# A minibinder against a CENP-V/GFA domain, swap by swap

The starting design is a 90-residue minibinder that lays two helices and two loops against a CENP-V/GFA domain-containing protein from Alphaproteobacteria.

Target: MSVHPGGCLCGALRYEALAEPLRVTTCHCRFCQRATGTAYMVEPIFRREDIRVTAGRPAVYDHRSAGSGKIVHIHFCAACGTKIFMTFERFPTSCGVLAGTFDDPGWFAITPENAKHIFIGAARHDTLLPAGIPAYDEHAMTNDGTPTRPVVFDAPRAGGRHQGG

Starting design: QRPLFSEKDLDEAYELGKKLGVDLTKEDFVNLMYTIAAFLINAQSPKKALAVFMKFPKEDQEKLVEYLKNKEYDEANELVIDALADLKKQ

Here is the predicted structure of the unmutated complex.
Amino acid sequence: MSVHPGGCLCGALRYEALAEPLRVTTCHCRFCQRATGTAYMVEPIFRREDIRVTAGRPAVYDHRSAGSGKIVHIHFCAACGTKIFMTFERFPTSCGVLAGTFDDPGWFAITPENAKHIFIGAARHDTLLPAGIPAYDEHAMTNDGTPTRPVVFDAPRAGGRHQGG
Amino acid sequence: QRPLFSEKDLDEAYELGKKLGVDLTKEDFVNLMYTIAAFLINAQSPKKALAVFMKFPKEDQEKLVEYLKNKEYDEANELVIDALADLKKQ
Repeated sequence: MSVHPGGCLCGALRYEALAEPLRVTTCHCRFCQRATGTAYMVEPIFRREDIRVTAGRPAVYDHRSAGSGKIVHIHFCAACGTKIFMTFERFPTSCGVLAGTFDDPGWFAITPENAKHIFIGAARHDTLLPAGIPAYDEHAMTNDGTPTRPVVFDAPRAGGRHQGG
Repeated sequence: QRPLFSEKDLDEAYELGKKLGVDLTKEDFVNLMYTIAAFLINAQSPKKALAVFMKFPKEDQEKLVEYLKNKEYDEANELVIDALADLKKQ
């Protein structure tokens, strides 16, 4: 059993991943951009039981998604503000870790076999989307639970369209 | 760009699934292939997604077919997620 530690900037909030991620989602939606303050979120997904807090206690902000109406629980360090992982009303057995908070950011691979990009239409127009990885215009599932149809690019390409407002 | 699954590959996988006893309409079968791909991205073809489904315990295969026939998609998705997670442990 391998153990992969991570935590916040100040060290007060620590966690461990106890298994490899089930999949790695890169999300370009506006919620993810705002929630992280970055162009997109790289989110390895784990079973909730495979993520263990080892020091501190996360603060939680409960955000109701405008699209699904379900709550996303954003877990963060109250002392330094670092967001660590998300849990979901919609997917209650899953935990999405913000990939950059692991101590060794390269401990898991991001491959065509475990990765997908979602909400690519919301990506910044100057973000490069990779070839060979399934790309979804929105979520991989509709609100009714049926799957959507991803595309695969033959070469890297510029992101969707500016979400200007 | 191209779709993740070509129509030809979906047609071939559907015919194989019928021979293996997968009792679904074409539409429900295609949805099952894309559902598996959504939660386990290494299903790079419909035949690979079908092979993953066939590795589920037989009871889960039968439940999943019933859920899809009855349009119980949330239950179907939950079953797929759990079955895939169990396969990765093995």

The binder's N-terminal loop makes backbone hydrogen bonds with target Pro150 and Val152. Helix 2 rests on target Met141 and Pro147, the following loop meets target Glu113 through Lys116, and helix 5 reaches from target Gly145 to Leu22 and Arg47.

Nothing here is measured: the structures are predicted, and each effect comes from comparing computed interfaces. Every variant is built on the best design so far, called the reference, and judged against it. Swaps always name binder residues.

## Helix 2, the loops and the end of helix 5

The first variant is N42M+A85G. Binder Asn42 packs against target Glu113 and shares a backbone hydrogen bond with it, while Ala85, in helix 5, touches target Arg47. Predicted affinity falls. Met42 keeps only the backbone bond, Gly85 hardly reaches the target, and binder Ile41 loses some packing. Lost contact or glycine's tendency to loosen helices could be responsible.

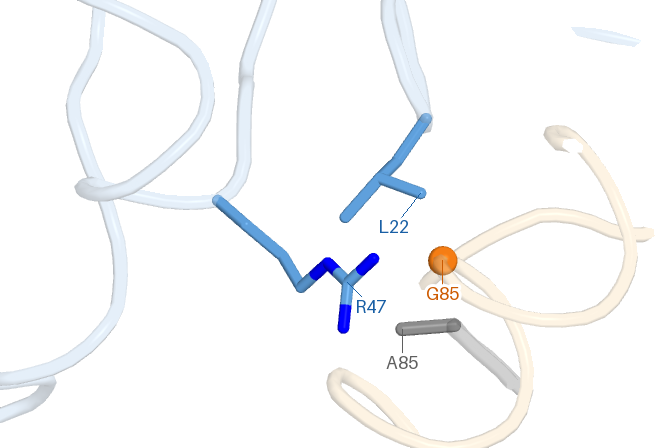
A85G near target Leu22 and Arg47, with the old side chain gray, the new one orange and target residues blue. Each close-up shows one of several predicted models, with close polar atoms joined by dashes; the text goes by what most predictions agree on, which may be fewer bonds.

In Q44R+K88M, loop residue Gln44 starts out grazing target Pro112 and Glu113, and Lys88, in helix 5, touches target Leu22 and bonds to its backbone. The calculation favors the pair, which becomes the reference. Arg44 hydrogen-bonds to the backbone of target Pro112 and lies against Pro134, while Met88 retains only the packing. Arginine's reach is a plausible cause, though this variant does not separate the swaps.

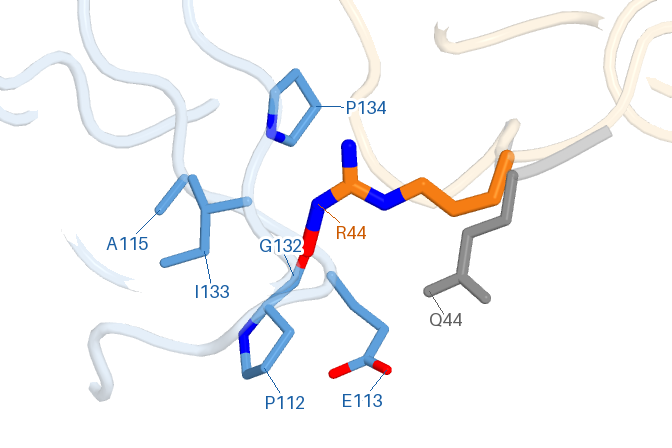
Q44R beside target Pro112, Glu113 and Pro134.

A38E replaces a helix 2 alanine whose backbone bonds to target Lys116. Predicted binding is greatly reduced. Glu38 forms a salt bridge with that lysine, but binder Thr35 and Phe39 each lose a contact, and Asn42 loses its backbone bond. The larger side chain probably gains its charge partner by displacing its neighbors.

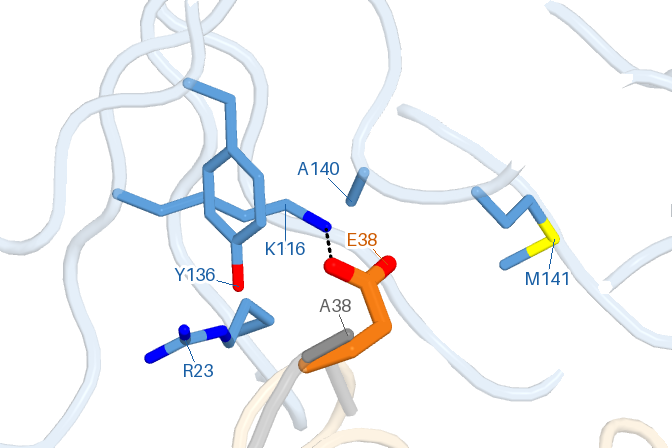
A38E among target Arg23, Lys116 and Ala140.

Q1F+N42V changes the terminal Gln1, which rests on target Val151 and Phe153, and Asn42, the partner of target Glu113. This variant is predicted to bind much more weakly. Phe1 adds contacts with target His162 through Gly164, while Val42 lacks the backbone bond. Branched valine may distort the loop, although a cost from Phe1 cannot be excluded.

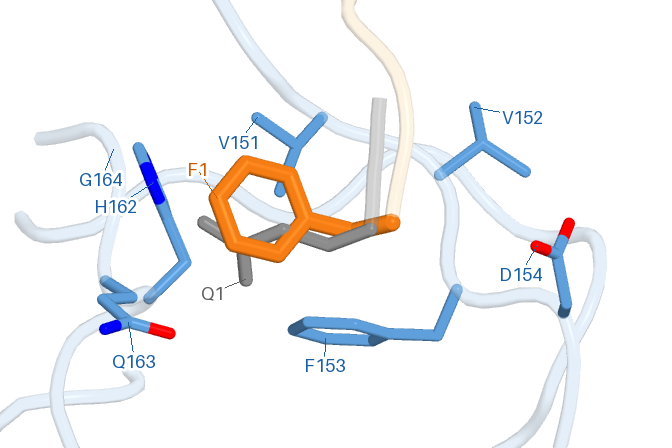
Q1F with target Val151, Phe153 and His162 through Gly164.

Next comes Y34W+R44V. Tyr34, in helix 2, lies across target Pro147, Arg149 and Pro150, and Arg44 engages target Pro112 and Pro134. The predicted effect is negative. Trp34 keeps tyrosine's partners, whereas Val44 merely brushes target Glu113, so the loss of arginine is the likelier cause.

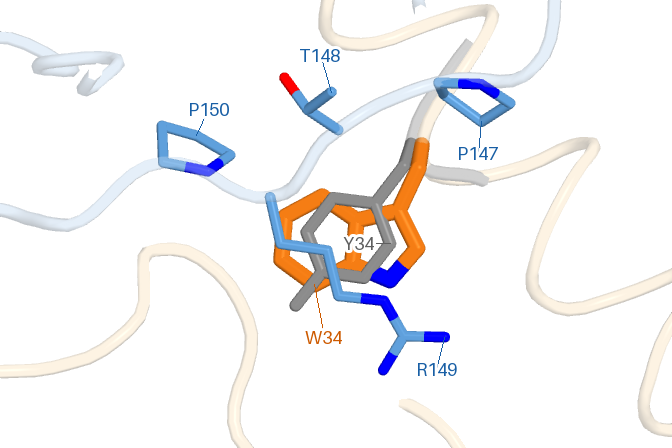
Y34W against target Pro147, Arg149 and Pro150.

## The loop after helix 2 and the middle of helix 5

I41P alters a loop residue that touches target Glu113 through Lys116, plus Pro134. Predicted affinity rises, and the swap joins the reference. Pro41 sits against target Arg23, Asn114 and Ala115, and the backbone of binder Phe39 gains a hydrogen bond to that arginine. Proline restricts backbone motion, so it may hold the loop in a suitable shape despite having fewer partners.

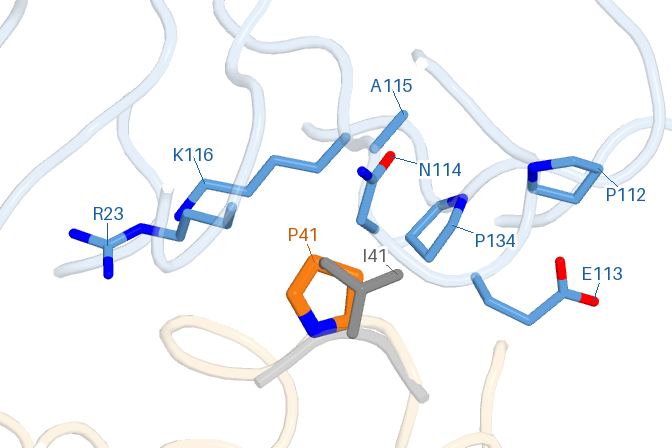
I41P near target Arg23, Asn114 and Ala115.

E78F replaces a helix 5 glutamate that touches target Pro92 and Thr93 and hydrogen-bonds to the latter. Predicted binding is essentially unchanged, so the reference stays. Phe78 contacts only the proline. Ring packing or removal of the charge may offset the missing bond.

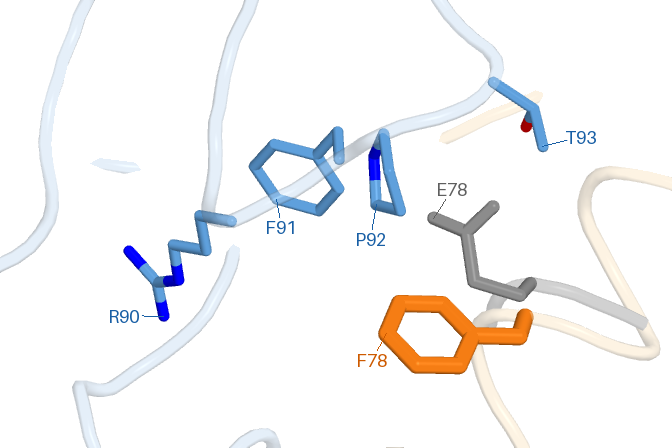
E78F beside target Pro92 and Thr93.

P41G+R44Q involves Pro41, seated on target Arg23, Asn114 and Ala115, and Arg44, which now bonds to the backbones of target Pro112 and Gly132. The calculation disfavors the pair. Gly41 makes only glancing contacts, and Gln44 bonds to target Glu113 instead. A floppier loop and the lost arginine contacts may both contribute.

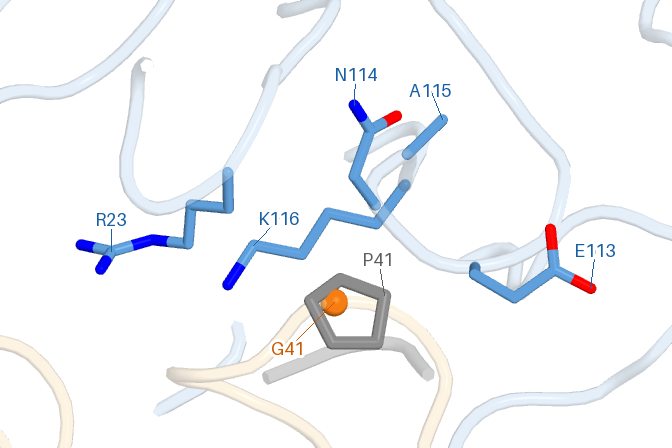
P41G near target Arg23, Asn114 and Ala115.

R44L changes only the arginine, with its bonds to the target backbone and its packing against target Pro134. Predicted affinity falls. Leu44 scarcely reaches target Pro112, and binder Phe39 loses its backbone bond. This single swap suggests that a greasy side chain cannot replace arginine's length and hydrogen-bond donors.

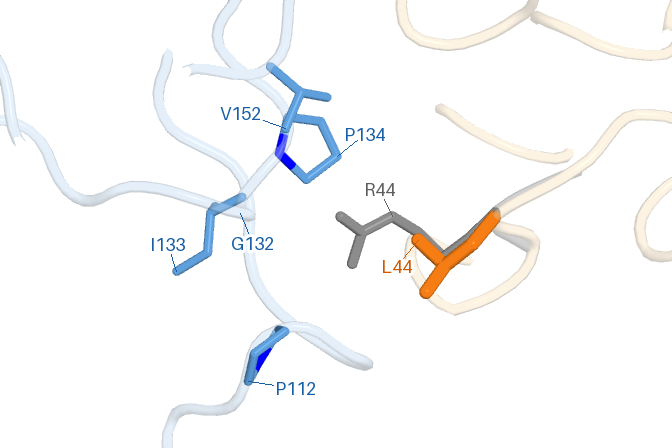
R44L with target Pro112, Gly132 and Pro134.

## Along helix 5 and across the interface

K89R concerns a lysine that forms a salt bridge with target Glu49 while lying near the positively charged target Arg47. The predicted effect is about neutral, and the swap is not kept. Arg89 pairs with target Asp50 instead, apparently trading one bridge for another without escaping the like charge.

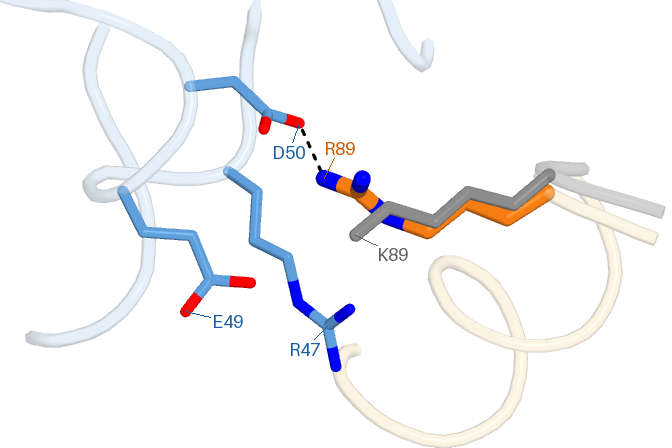
K89R among target Arg47, Glu49 and Asp50.

N77R replaces an asparagine that touches target Met141 and bonds to the backbone of target Gly145. The variant is predicted to bind more weakly. Arg77 reaches target Phe91 and Ser94 but gives up the original bond, and binder Tyr34, Thr35 and Phe39 each lose a contact. The extra bulk probably shifts helix 2.

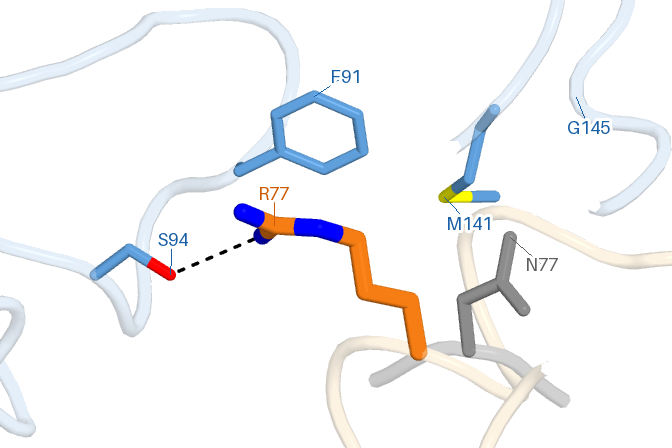
N77R with target Phe91, Ser94, Met141 and Gly145.

Y34A+Y73W changes Tyr34, lying on target Pro147, Arg149 and Pro150, and Tyr73, lying on target Asp144 through Thr146. It is strongly disfavored by the calculation. The binder can no longer be placed reliably, so no new contacts can be read. Removing the ring at 34 may take away an anchor, or Trp73 may fit poorly.

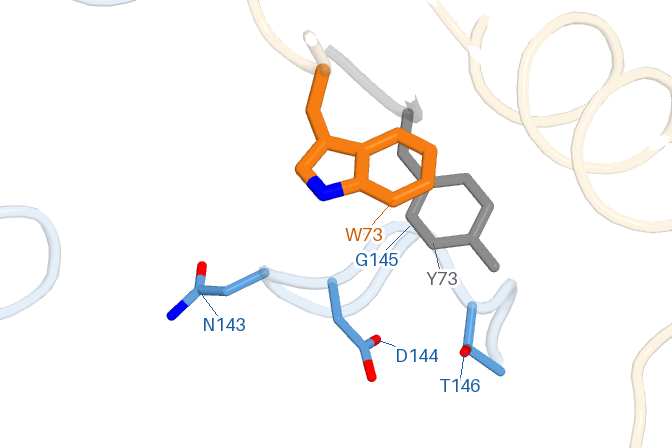
Y73W near target Asp144, Gly145 and Thr146.

In N42R+M88L, the outgoing residues contact target Glu113 and Leu22, respectively. Predicted affinity stays about level, and the reference stands. Both replacements keep those contacts, including the backbone bond at 42, although binder Phe39 loses its bond to target Arg23. Both positions seem to allow some variety.

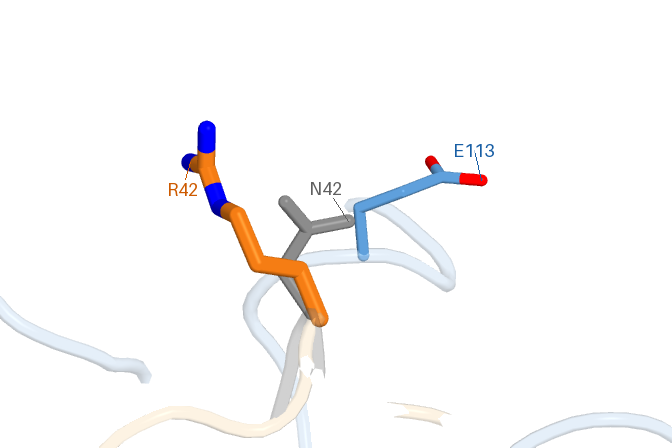
N42R beside target Glu113.

E78Q returns to the glutamate against target Pro92 and Thr93. Predicted binding is improved, making this the new reference. Gln78 keeps the proline packing and the threonine hydrogen bond. No added contact explains the gain, but a neutral amide may be easier to withdraw from water than a carboxylate with no salt-bridge partner.

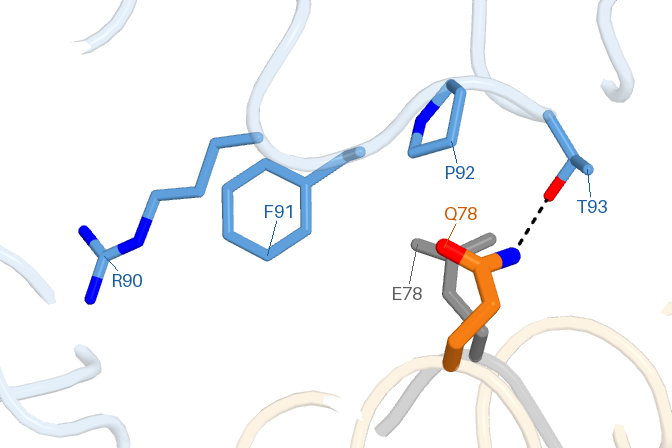
E78Q against target Pro92 and Thr93.

Q78S then replaces that glutamine, which rests on target Pro92 and bonds to Thr93. Predicted affinity falls sharply. Ser78 makes no consistent contact, and binder Pro41 loses touch with target Ala115. Serine is probably too short, since glutamate, phenylalanine and glutamine all reach target Pro92.

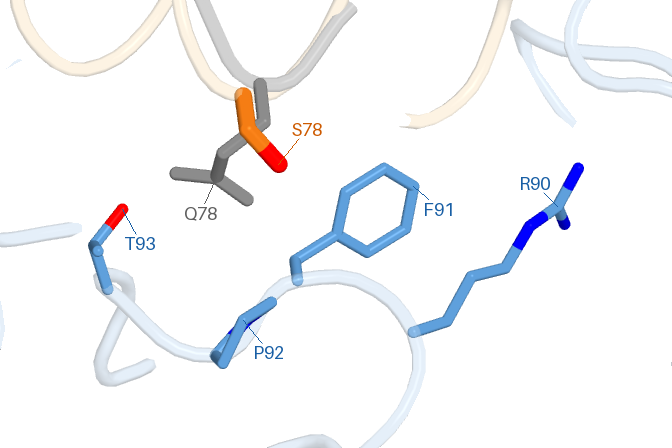
Q78S near target Pro92 and Thr93.

M88K+K89R changes Met88, against target Leu22, and Lys89, now paired with target Glu49 and Asp50. Predicted binding is about the same, and neither swap is carried forward. Lys88 touches target Glu20 and Leu22, while Arg89 keeps both bridges and adds packing with target Arg47. This hints that Met88 mattered less than Arg44 in their joint gain.

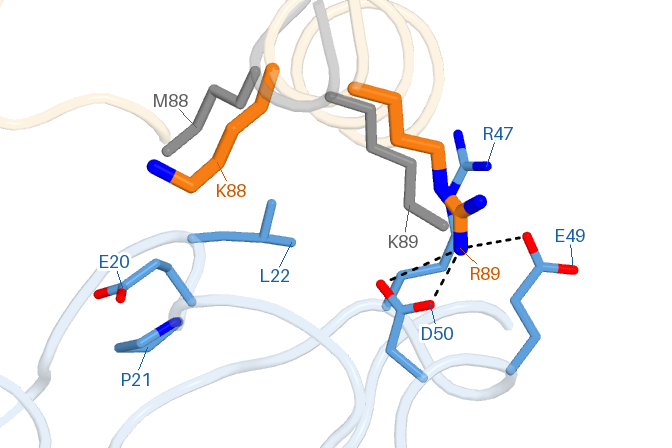
M88K+K89R with target Glu20, Leu22, Arg47, Glu49 and Asp50.

## The whole interface

The best design in the series carries I41P+Q44R+E78Q+K88M. It is predicted to bind far more tightly than the start, with a confidently modelled interface.

Final design: QRPLFSEKDLDEAYELGKKLGVDLTKEDFVNLMYTIAAFLPNARSPKKALAVFMKFPKEDQEKLVEYLKNKEYDEANQLVIDALADLMKQ

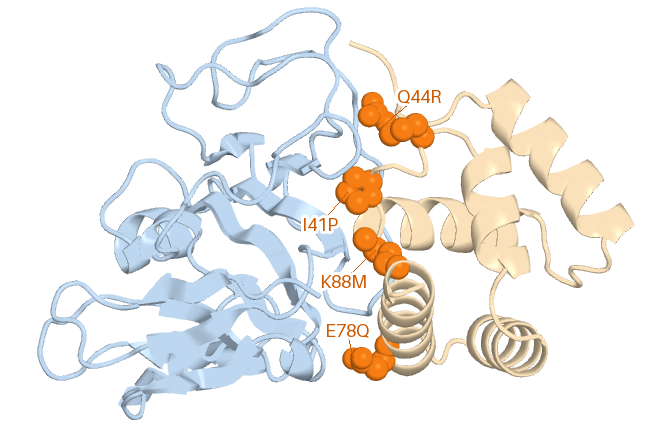
The final complex, with the target pale blue, the binder pale orange and side chains that differ from the start as orange spheres.

The predictions favor a binder that hydrogen-bonds to the backbone of this target's loops, through the main chain of binder Arg2, Leu4 and Asn42 and the side chains of Arg44 and Asn77. Binder Tyr34, Phe39 and Tyr73 supply aromatic packing, though none is tested alone. The clearest preferences are for a small residue at 38, rigid proline at 41, a long hydrogen-bond donor at 44, compact asparagine at 77 and, at 78, a neutral amide that reaches target Pro92 and Thr93.

Binder position 88 accepts several side chains that can lie against target Leu22, and 89 accepts lysine or arginine opposite target Glu49 and Asp50. The predictions argue against shortening 44 or 78, and against larger charged residues at 38 or 77, whose new contacts come at the expense of existing ones.